# Mutating a minibinder against a 4'-phosphopantetheinyl transferase domain

The starting design is a 66-residue minibinder that lays one strand alongside a strand of its target, a 4'-phosphopantetheinyl transferase domain-containing protein from Sunxiuqinia. All structures and binding outcomes here come from computation, not experiment.

Target sequence: MLKHIGCTDLTVSYTNNGQPQIKHAHYQHISISHSNQLAGIFLHPNKPVGLDIESLNRNFSSIEKKYLSPQEIELVQKHENWHCLFWCAKEAVYKIAGIPGIHFANQITLIPEANHQLTAELKTSDRFQHFKLNYFEHCRQFVVYLTA

Starting binder: MEIVFEFAPLLFNLFGSDDQEATVDGWFDDDDGSWLIILEFDDGDSDDDDEIRFRFRSPSPFTFRV

This is the structural model for those sequences.
Amino acid sequence: MLKHIGCTDLTVSYTNNGQPQIKHAHYQHISISHSNQLAGIFLHPNKPVGLDIESLNRNFSSIEKKYLSPQEIELVQKHENWHCLFWCAKEAVYKIAGIPGIHFANQITLIPEANHQLTAELKTSDRFQHFKLNYFEHCRQFVVYLTA
Amino acid sequence: MEIVFEFAPLLFNLFGSDDQEATVDGWFDDDDGSWLIILEFDDGDSDDDDEIRFRFRSPSPFTFRV
Repeated sequence: MLKHIGCTDLTVSYTNNGQPQIKHAHYQHISISHSNQLAGIFLHPNKPVGLDIESLNRNFSSIEKKYLSPQEIELVQKHENWHCLFWCAKEAVYKIAGIPGIHFANQITLIPEANHQLTAELKTSDRFQHFKLNYFEHCRQFVVYLTA
Repeated sequence: MEIVFEFAPLLFNLFGSDDQEATVDGWFDDDDGSWLIILEFDDGDSDDDDEIRFRFRSPSPFTFRV
């Protein structure tokens, strides 16, 4: 049986917060991102998703205190391109959280795992949430994605 | 499984112009039912023109199997 994703049945609109929404018979959740060389769409039938794509050529170290805790700053300095990876991962978490005003340095903590994975801890005023993130590098971009 | 991918005009409107060439890759997760779709822009300077990956007006080279 052919499985297909029909563009004639699919529309994309945006919330007041700028998040994409999809109307489709099967896929109910979408995340969209792009960089200078890649564009991405992540579709899910019934669970929220997050996707972010960032170029390794951007200078993230100059703003590290804005999005990394002191412990994370020490960690990323020991690994090539992890400033970019951590920014990309926190953006993906921010997208799936759907809450404005999250402070990346204080509210999102990243824990590196094996097999190109990260655990993210999101602290809000009344709870902790944990997310499992997957990532890969392609065309000097990081692609980070997760499902809620 | 073969997928007839009809997203080409929408993908191009979201991420690029009609005259750009792009490689399209897709991954389906059987456990999750999700699709991750990535367009990679290629300026067409490859020595192998037979590997054109993205076409908006003909059967797409990014039809892929799951």

Binder W35, I37, L39 and F41, in the second strand, form backbone hydrogen bonds with target L43, I41, A39 and Q37, respectively. The binder's first helix covers a neighboring, largely nonpolar surface. Each step mutates the baseline, meaning the best design so far.

## Step 1: E6L/P61R

Binder E6, in the helix, rests against target C7, while binder P61 has no lasting target contact. What does replacing both do?

Prediction: The pair is expected to help and becomes the baseline. The binder repositions, L6 reaches target L10 as well as C7, and R61 stays off the interface. Leucine plausibly suits this nonpolar patch, but neither mutation is tested alone.

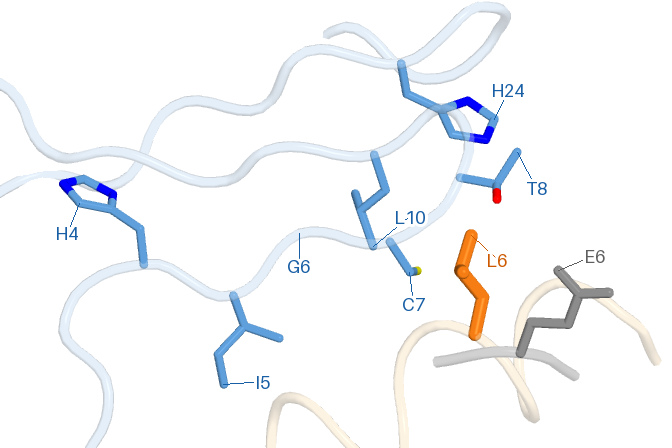
E6L near target C7 and L10, with the old side chain gray, the new one orange and target residues blue. These views use one predicted model apiece and draw its polar contacts as dashes; a bond that most other predictions lack is treated as absent in the text.

## Step 2: E40R

Binder E40 lies against target L38 and C139 and hydrogen-bonds to H138. How does reversing its charge fare?

Prediction: It is predicted to be deleterious, so E40 stays. R40 keeps only L38 and the binder moves. Losing the glutamate's bond may be the cost, although binder D25 picks up H138.

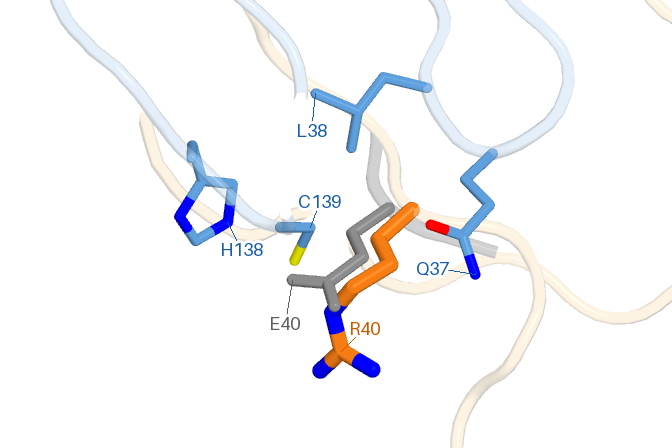
E40R with target Q37, L38, H138 and C139.

## Step 3: L11K

Binder L11, in the helix, sits on target A39, G40 and I41. Can lysine take its place?

Prediction: Lysine is predicted to destabilize the complex greatly and is dropped. K11 finds no stable partner, and binder L6 loses its contacts as the binder shifts. This nonpolar surface probably cannot accommodate a charge.

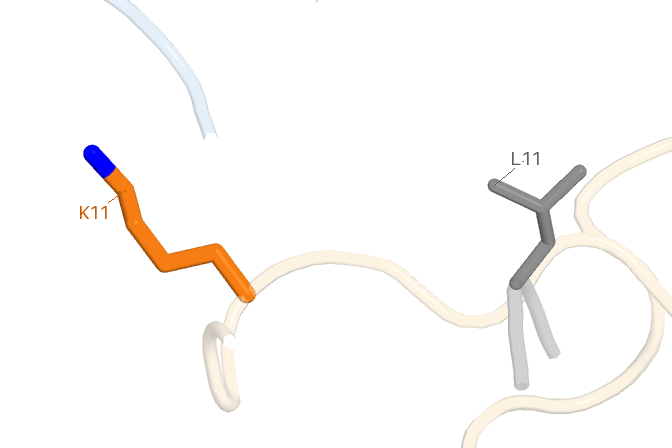
L11K, with the old binder overlaid on the new pose.

## Step 4: L36I

Binder L36, in the pairing strand, touches target F42, L51, F136 and Y145. What happens with its isomer?

Prediction: Isoleucine is predicted to be beneficial and joins the baseline. I36 retains only F42 and Y145. Binder D25 now bonds to target H138 in place of binder E40, and the binder G33 backbone bonds to target Y27. The gain may reflect the preference of beta-branched residues for strands.

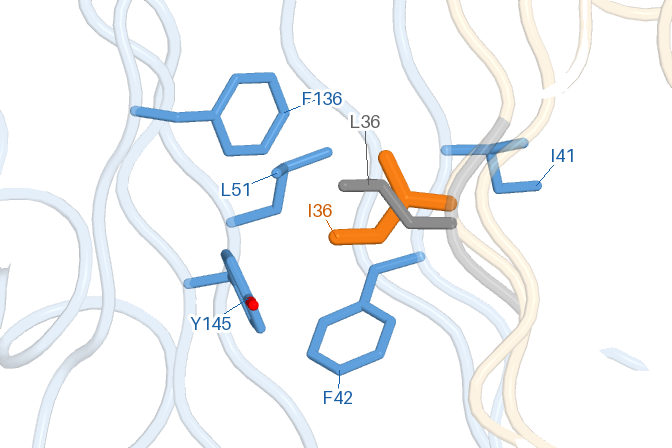
L36I among target F42, L51, F136 and Y145.

## Step 5: W35E

Binder W35 leans on target Y27 and L43 and hydrogen-bonds to the Y27 residue. What does glutamate do here?

Prediction: It is expected to hurt badly, and W35 remains. E35 keeps the backbone pairing and still touches Y27, but loses the Y27 bond and the packing against L43. The broad indole ring likely covers nonpolar surface that a carboxylate cannot.

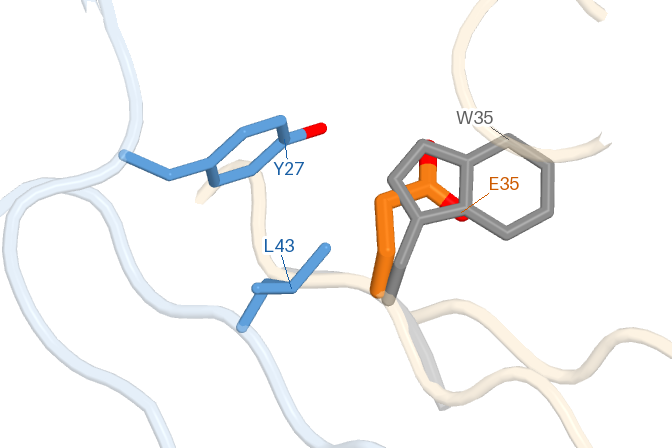
W35E beside target Y27 and L43.

## Step 6: F7P

Binder F7, in the helix, nestles among target L10, I22, I41 and L43. What follows from a proline?

Prediction: F7P is predicted to be strongly deleterious and is discarded. The binder can no longer be placed reliably. Proline removes the aromatic ring and a backbone NH, so both packing and helix probably suffer.

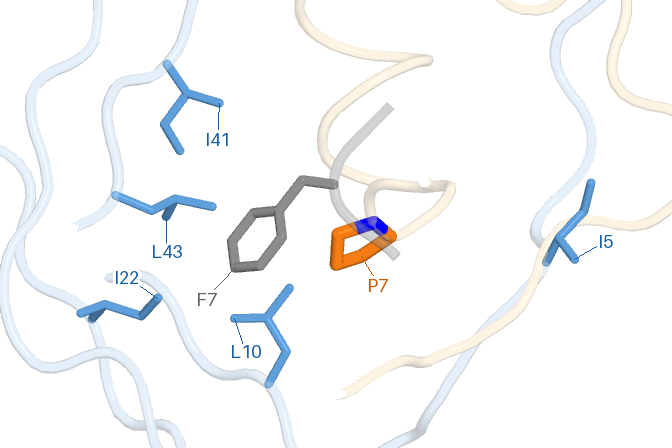
F7P overlaid on the earlier design's pose, near target L10, I22, I41 and L43.

## Step 7: L39N

Binder L39 engages target A39 through backbone hydrogen bonding alone. How does asparagine compare?

Prediction: Asparagine is predicted to destabilize the complex, so L39 stays. The pairing survives, but the binder settles differently and its helix loses target Y27 and I22. Leucine may help position the helix against the strand.

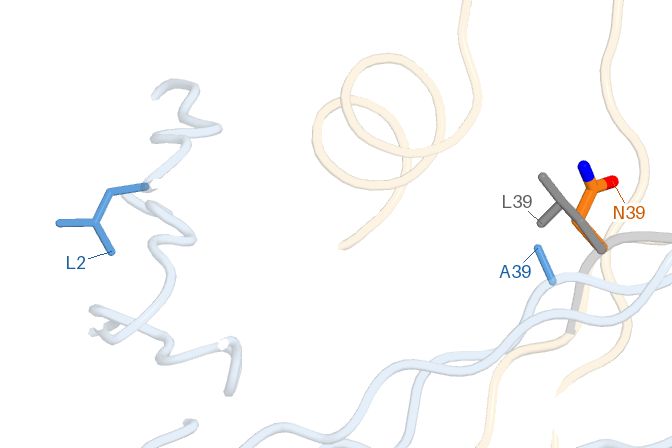
L39N with target L2 and A39.

## Step 8: V66L

Binder V66, the last residue, makes no persistent target contact. Does leucine change anything?

Prediction: The mutation is predicted to be neutral and is not kept. L66 also stays clear of the target, which likely explains the tolerance.

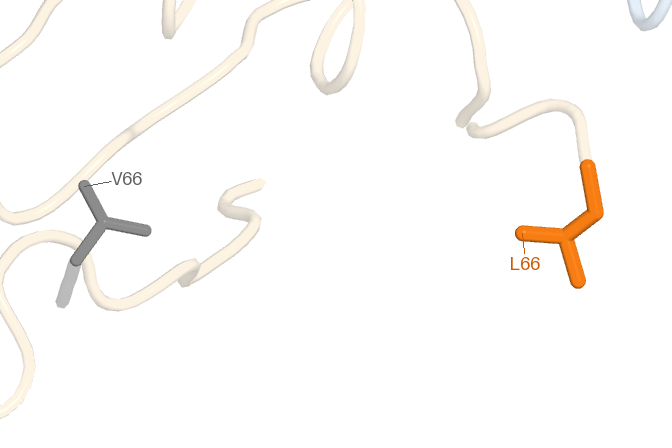
V66L, with the old binder superimposed on the new pose.

## Step 9: I37A

Binder I37 meets target I41 with both backbone and side chain. What is the effect of alanine?

Prediction: Alanine is expected to hurt severely and is rejected. No dependable binding arrangement emerges. A methyl group probably leaves a gap in the middle of the interface, and alanine is less suited to strands.

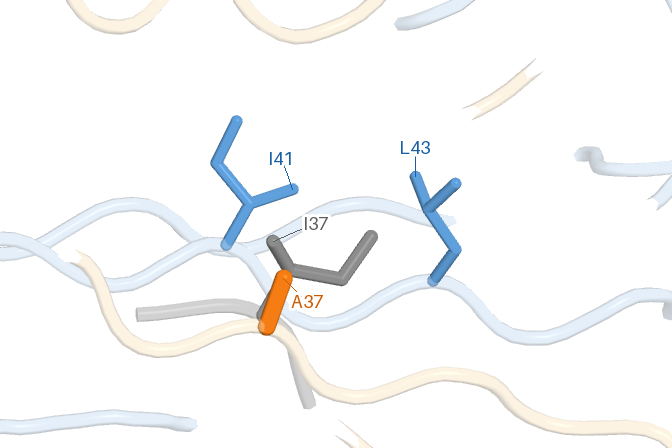
I37A near target I41 and L43.

## Step 10: L39Y

Binder L39 still pairs with the backbone of target A39. How does tyrosine fare?

Prediction: L39Y is predicted to be deleterious, leaving the baseline unchanged. Y39 adds side-chain contacts with target A39 and I41, but the binder slides, and its L11 loses target A39. As with asparagine, binder F7 leaves target I22, suggesting that leucine seats the helix better than either.

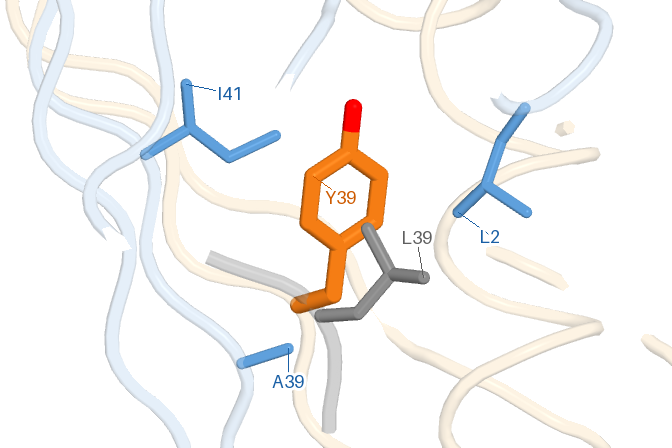
L39Y with target L2, A39 and I41.

## Step 11: D25L

Binder D25, in the first strand, hydrogen-bonds to target H138. What does a leucine bring?

Prediction: It is predicted to destabilize the complex sharply, and D25 is retained. L25 only grazes H138, and some helix contacts disappear too. Leucine cannot hydrogen-bond through its side chain, which is the likely cause.

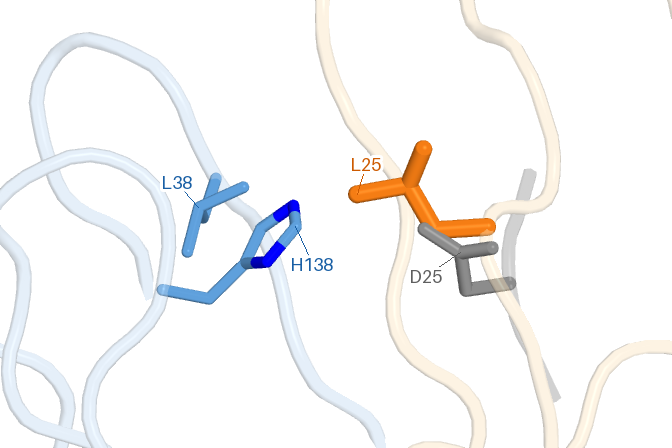
D25L beside target L38 and H138.

## Step 12: I37L/R57H

Binder I37 pairs with and presses against target I41, while binder R57, in a loop, just brushes target Y145. What do these mutations do together?

Prediction: Together they are expected to hurt greatly, and neither is kept. L37 holds the backbone pairing without the side-chain contact, and H57 has no regular partner. Altered branching at position 37 may be responsible, but the effects cannot be separated.

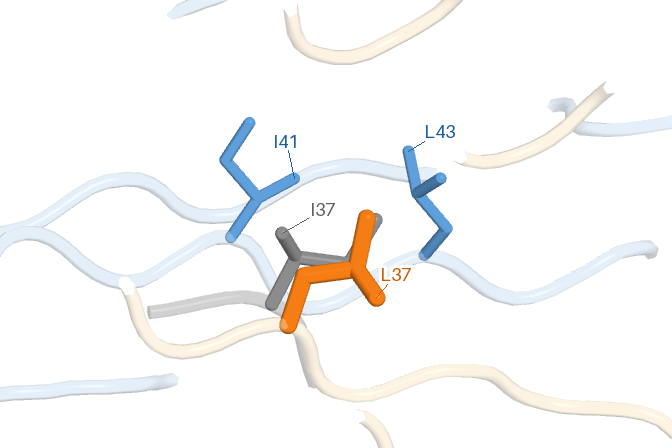
I37L near target I41 and L43.

## Step 13: D32L

Binder D32, in a loop, touches and hydrogen-bonds to target H44. What happens with leucine?

Prediction: D32L is predicted to be highly deleterious and is set aside. L32 reaches target F42, Y145 and T147 and bonds to H44 through its backbone. However, the binder's D25 bond to target H138 and G33 bond to target Y27 vanish. The added nonpolar contact apparently cannot make up for these polar interactions.

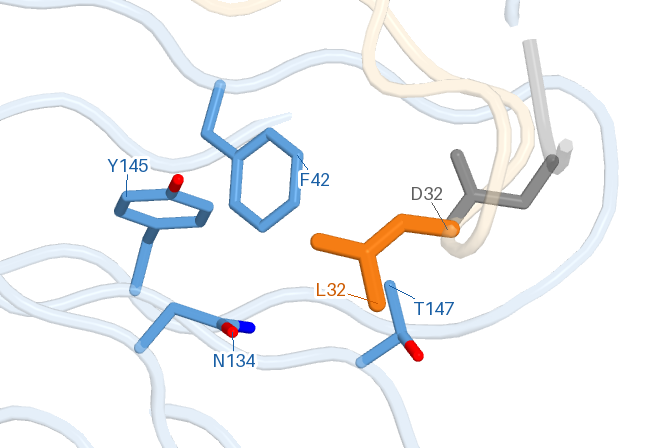
D32L near target F42, Y145 and T147, with the old binder overlaid on the new pose.

## Step 14: F64Y

Binder F64, in the third strand, has no sustained target contact. What does an added hydroxyl do?

Prediction: The change is expected to be neutral, so F64 stays. Y64 likewise sits off the interface, presumably leaving the hydroxyl little to affect.

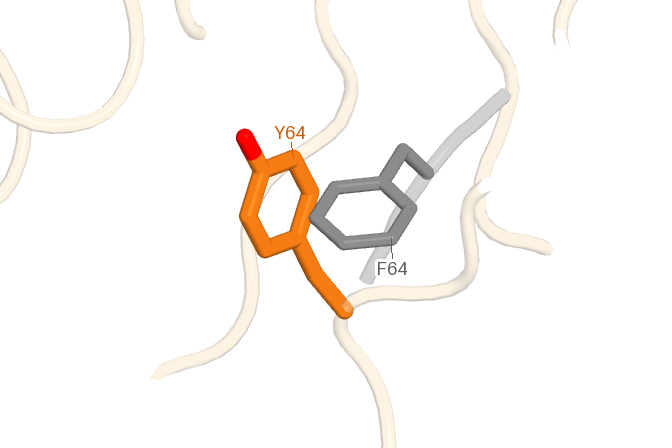
F64Y, with the old binder laid over the new pose.

## Step 15: I37Y

Binder I37 again faces target I41. How does an aromatic ring do here?

Prediction: Tyrosine is predicted to destabilize the complex severely and is not adopted. The binder's placement becomes uncertain, as with alanine. This position seems to need a closely matched size and shape.

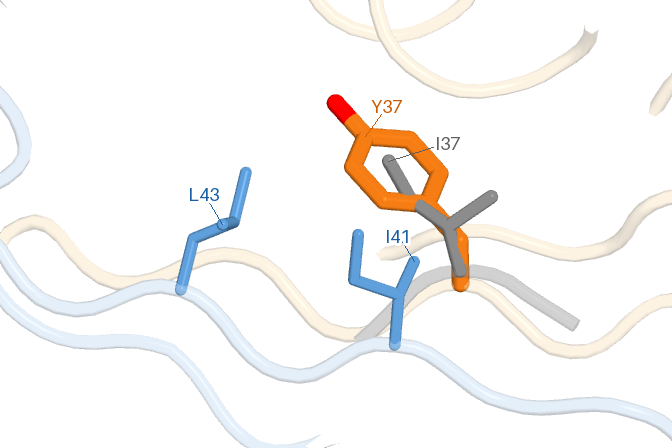
I37Y near target I41 and L43.

## Step 16: F41V

Binder F41 pairs with the backbone of target Q37 and rests on target A39. What does valine do?

Prediction: It is expected to hurt substantially, so F41 remains. V41 keeps the pairing but loses A39, and binder F15 leaves target I32 and H34 as the binder reorients. The ring may brace this end of the interface.

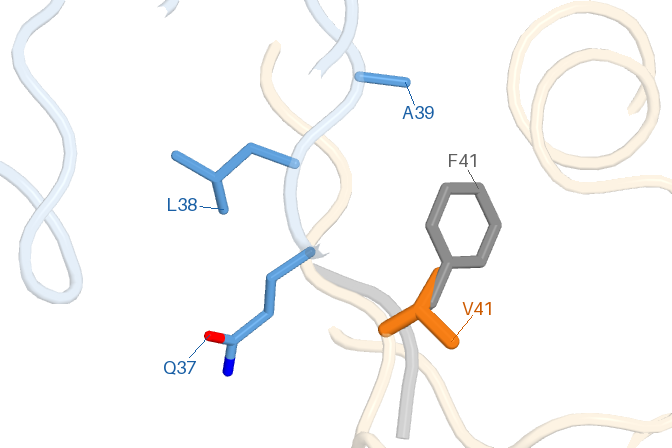
F41V with target Q37, L38 and A39.

## Step 17: E40R

In the baseline carrying L36I, binder E40 touches target L38 and C139, while binder D25 bonds to target H138. How does arginine fare in this setting?

Prediction: Here it is predicted to be beneficial and is carried forward. R40 keeps both contacts and adds target Q37, although binder I37 loses side-chain contact with target I41. Unlike in step 2, the glutamate has no H138 bond to give up, which may explain the reversal.

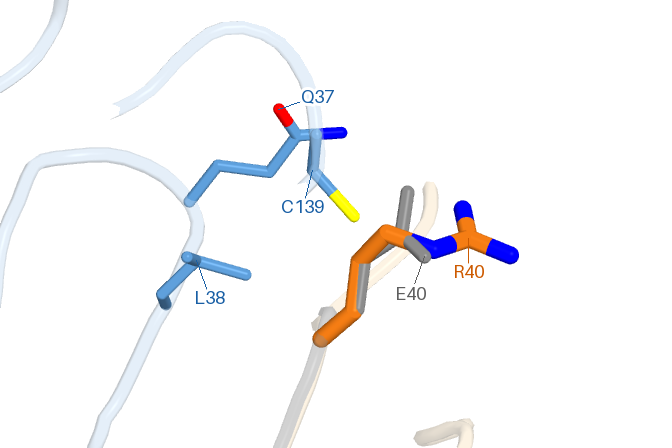
E40R with target Q37, L38 and C139.

## The resulting design: E6L/L36I/E40R/P61R

The best design overall is predicted to bind far better than the start, with a confidently modelled interface.

Final binder: MEIVFLFAPLLFNLFGSDDQEATVDGWFDDDDGSWIIILRFDDGDSDDDDEIRFRFRSPSRFTFRV

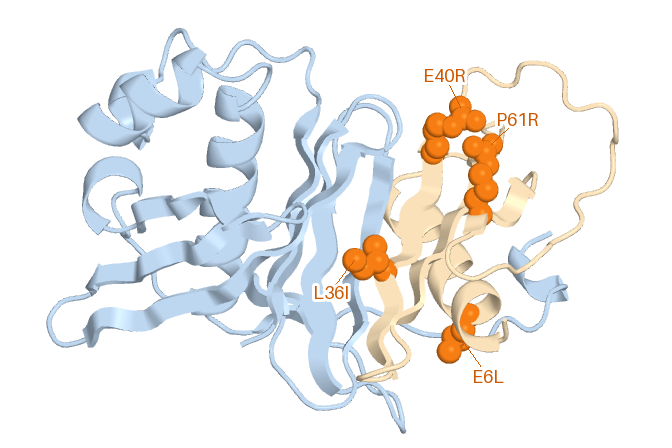
The final complex, with the target pale blue, the binder pale orange and side chains that differ from the start as orange spheres.

## What this target wants

The predictions favor a binder strand paired with target Q37 to L43. Along it, they favor tryptophan at binder position 35 against target Y27 and L43, isoleucine at 36 and 37, leucine at 39 and phenylalanine at 41. In the helix, they favor nonpolar side chains: F7 among target L10, I22, I41 and L43, and L11 over target A39 to I41. Binder L6 fits this pattern, though it is tested only with P61R.

Around this core, the predictions favor polar partners for the histidines, with binder D25 at target H138 and binder D32 at target H44. Arginine at binder position 40 is favored only once I36 is present. Conservative changes at binder positions 64 and 66 appear to matter little.

The predictions disfavor charge at binder positions 11 and 35, proline at 7, smaller or larger residues at 37 and 39, valine at 41, and leucine in place of either histidine-binding aspartate. Extra contacts alone are a poor guide, since L39Y and D32L both add some and are still expected to hurt.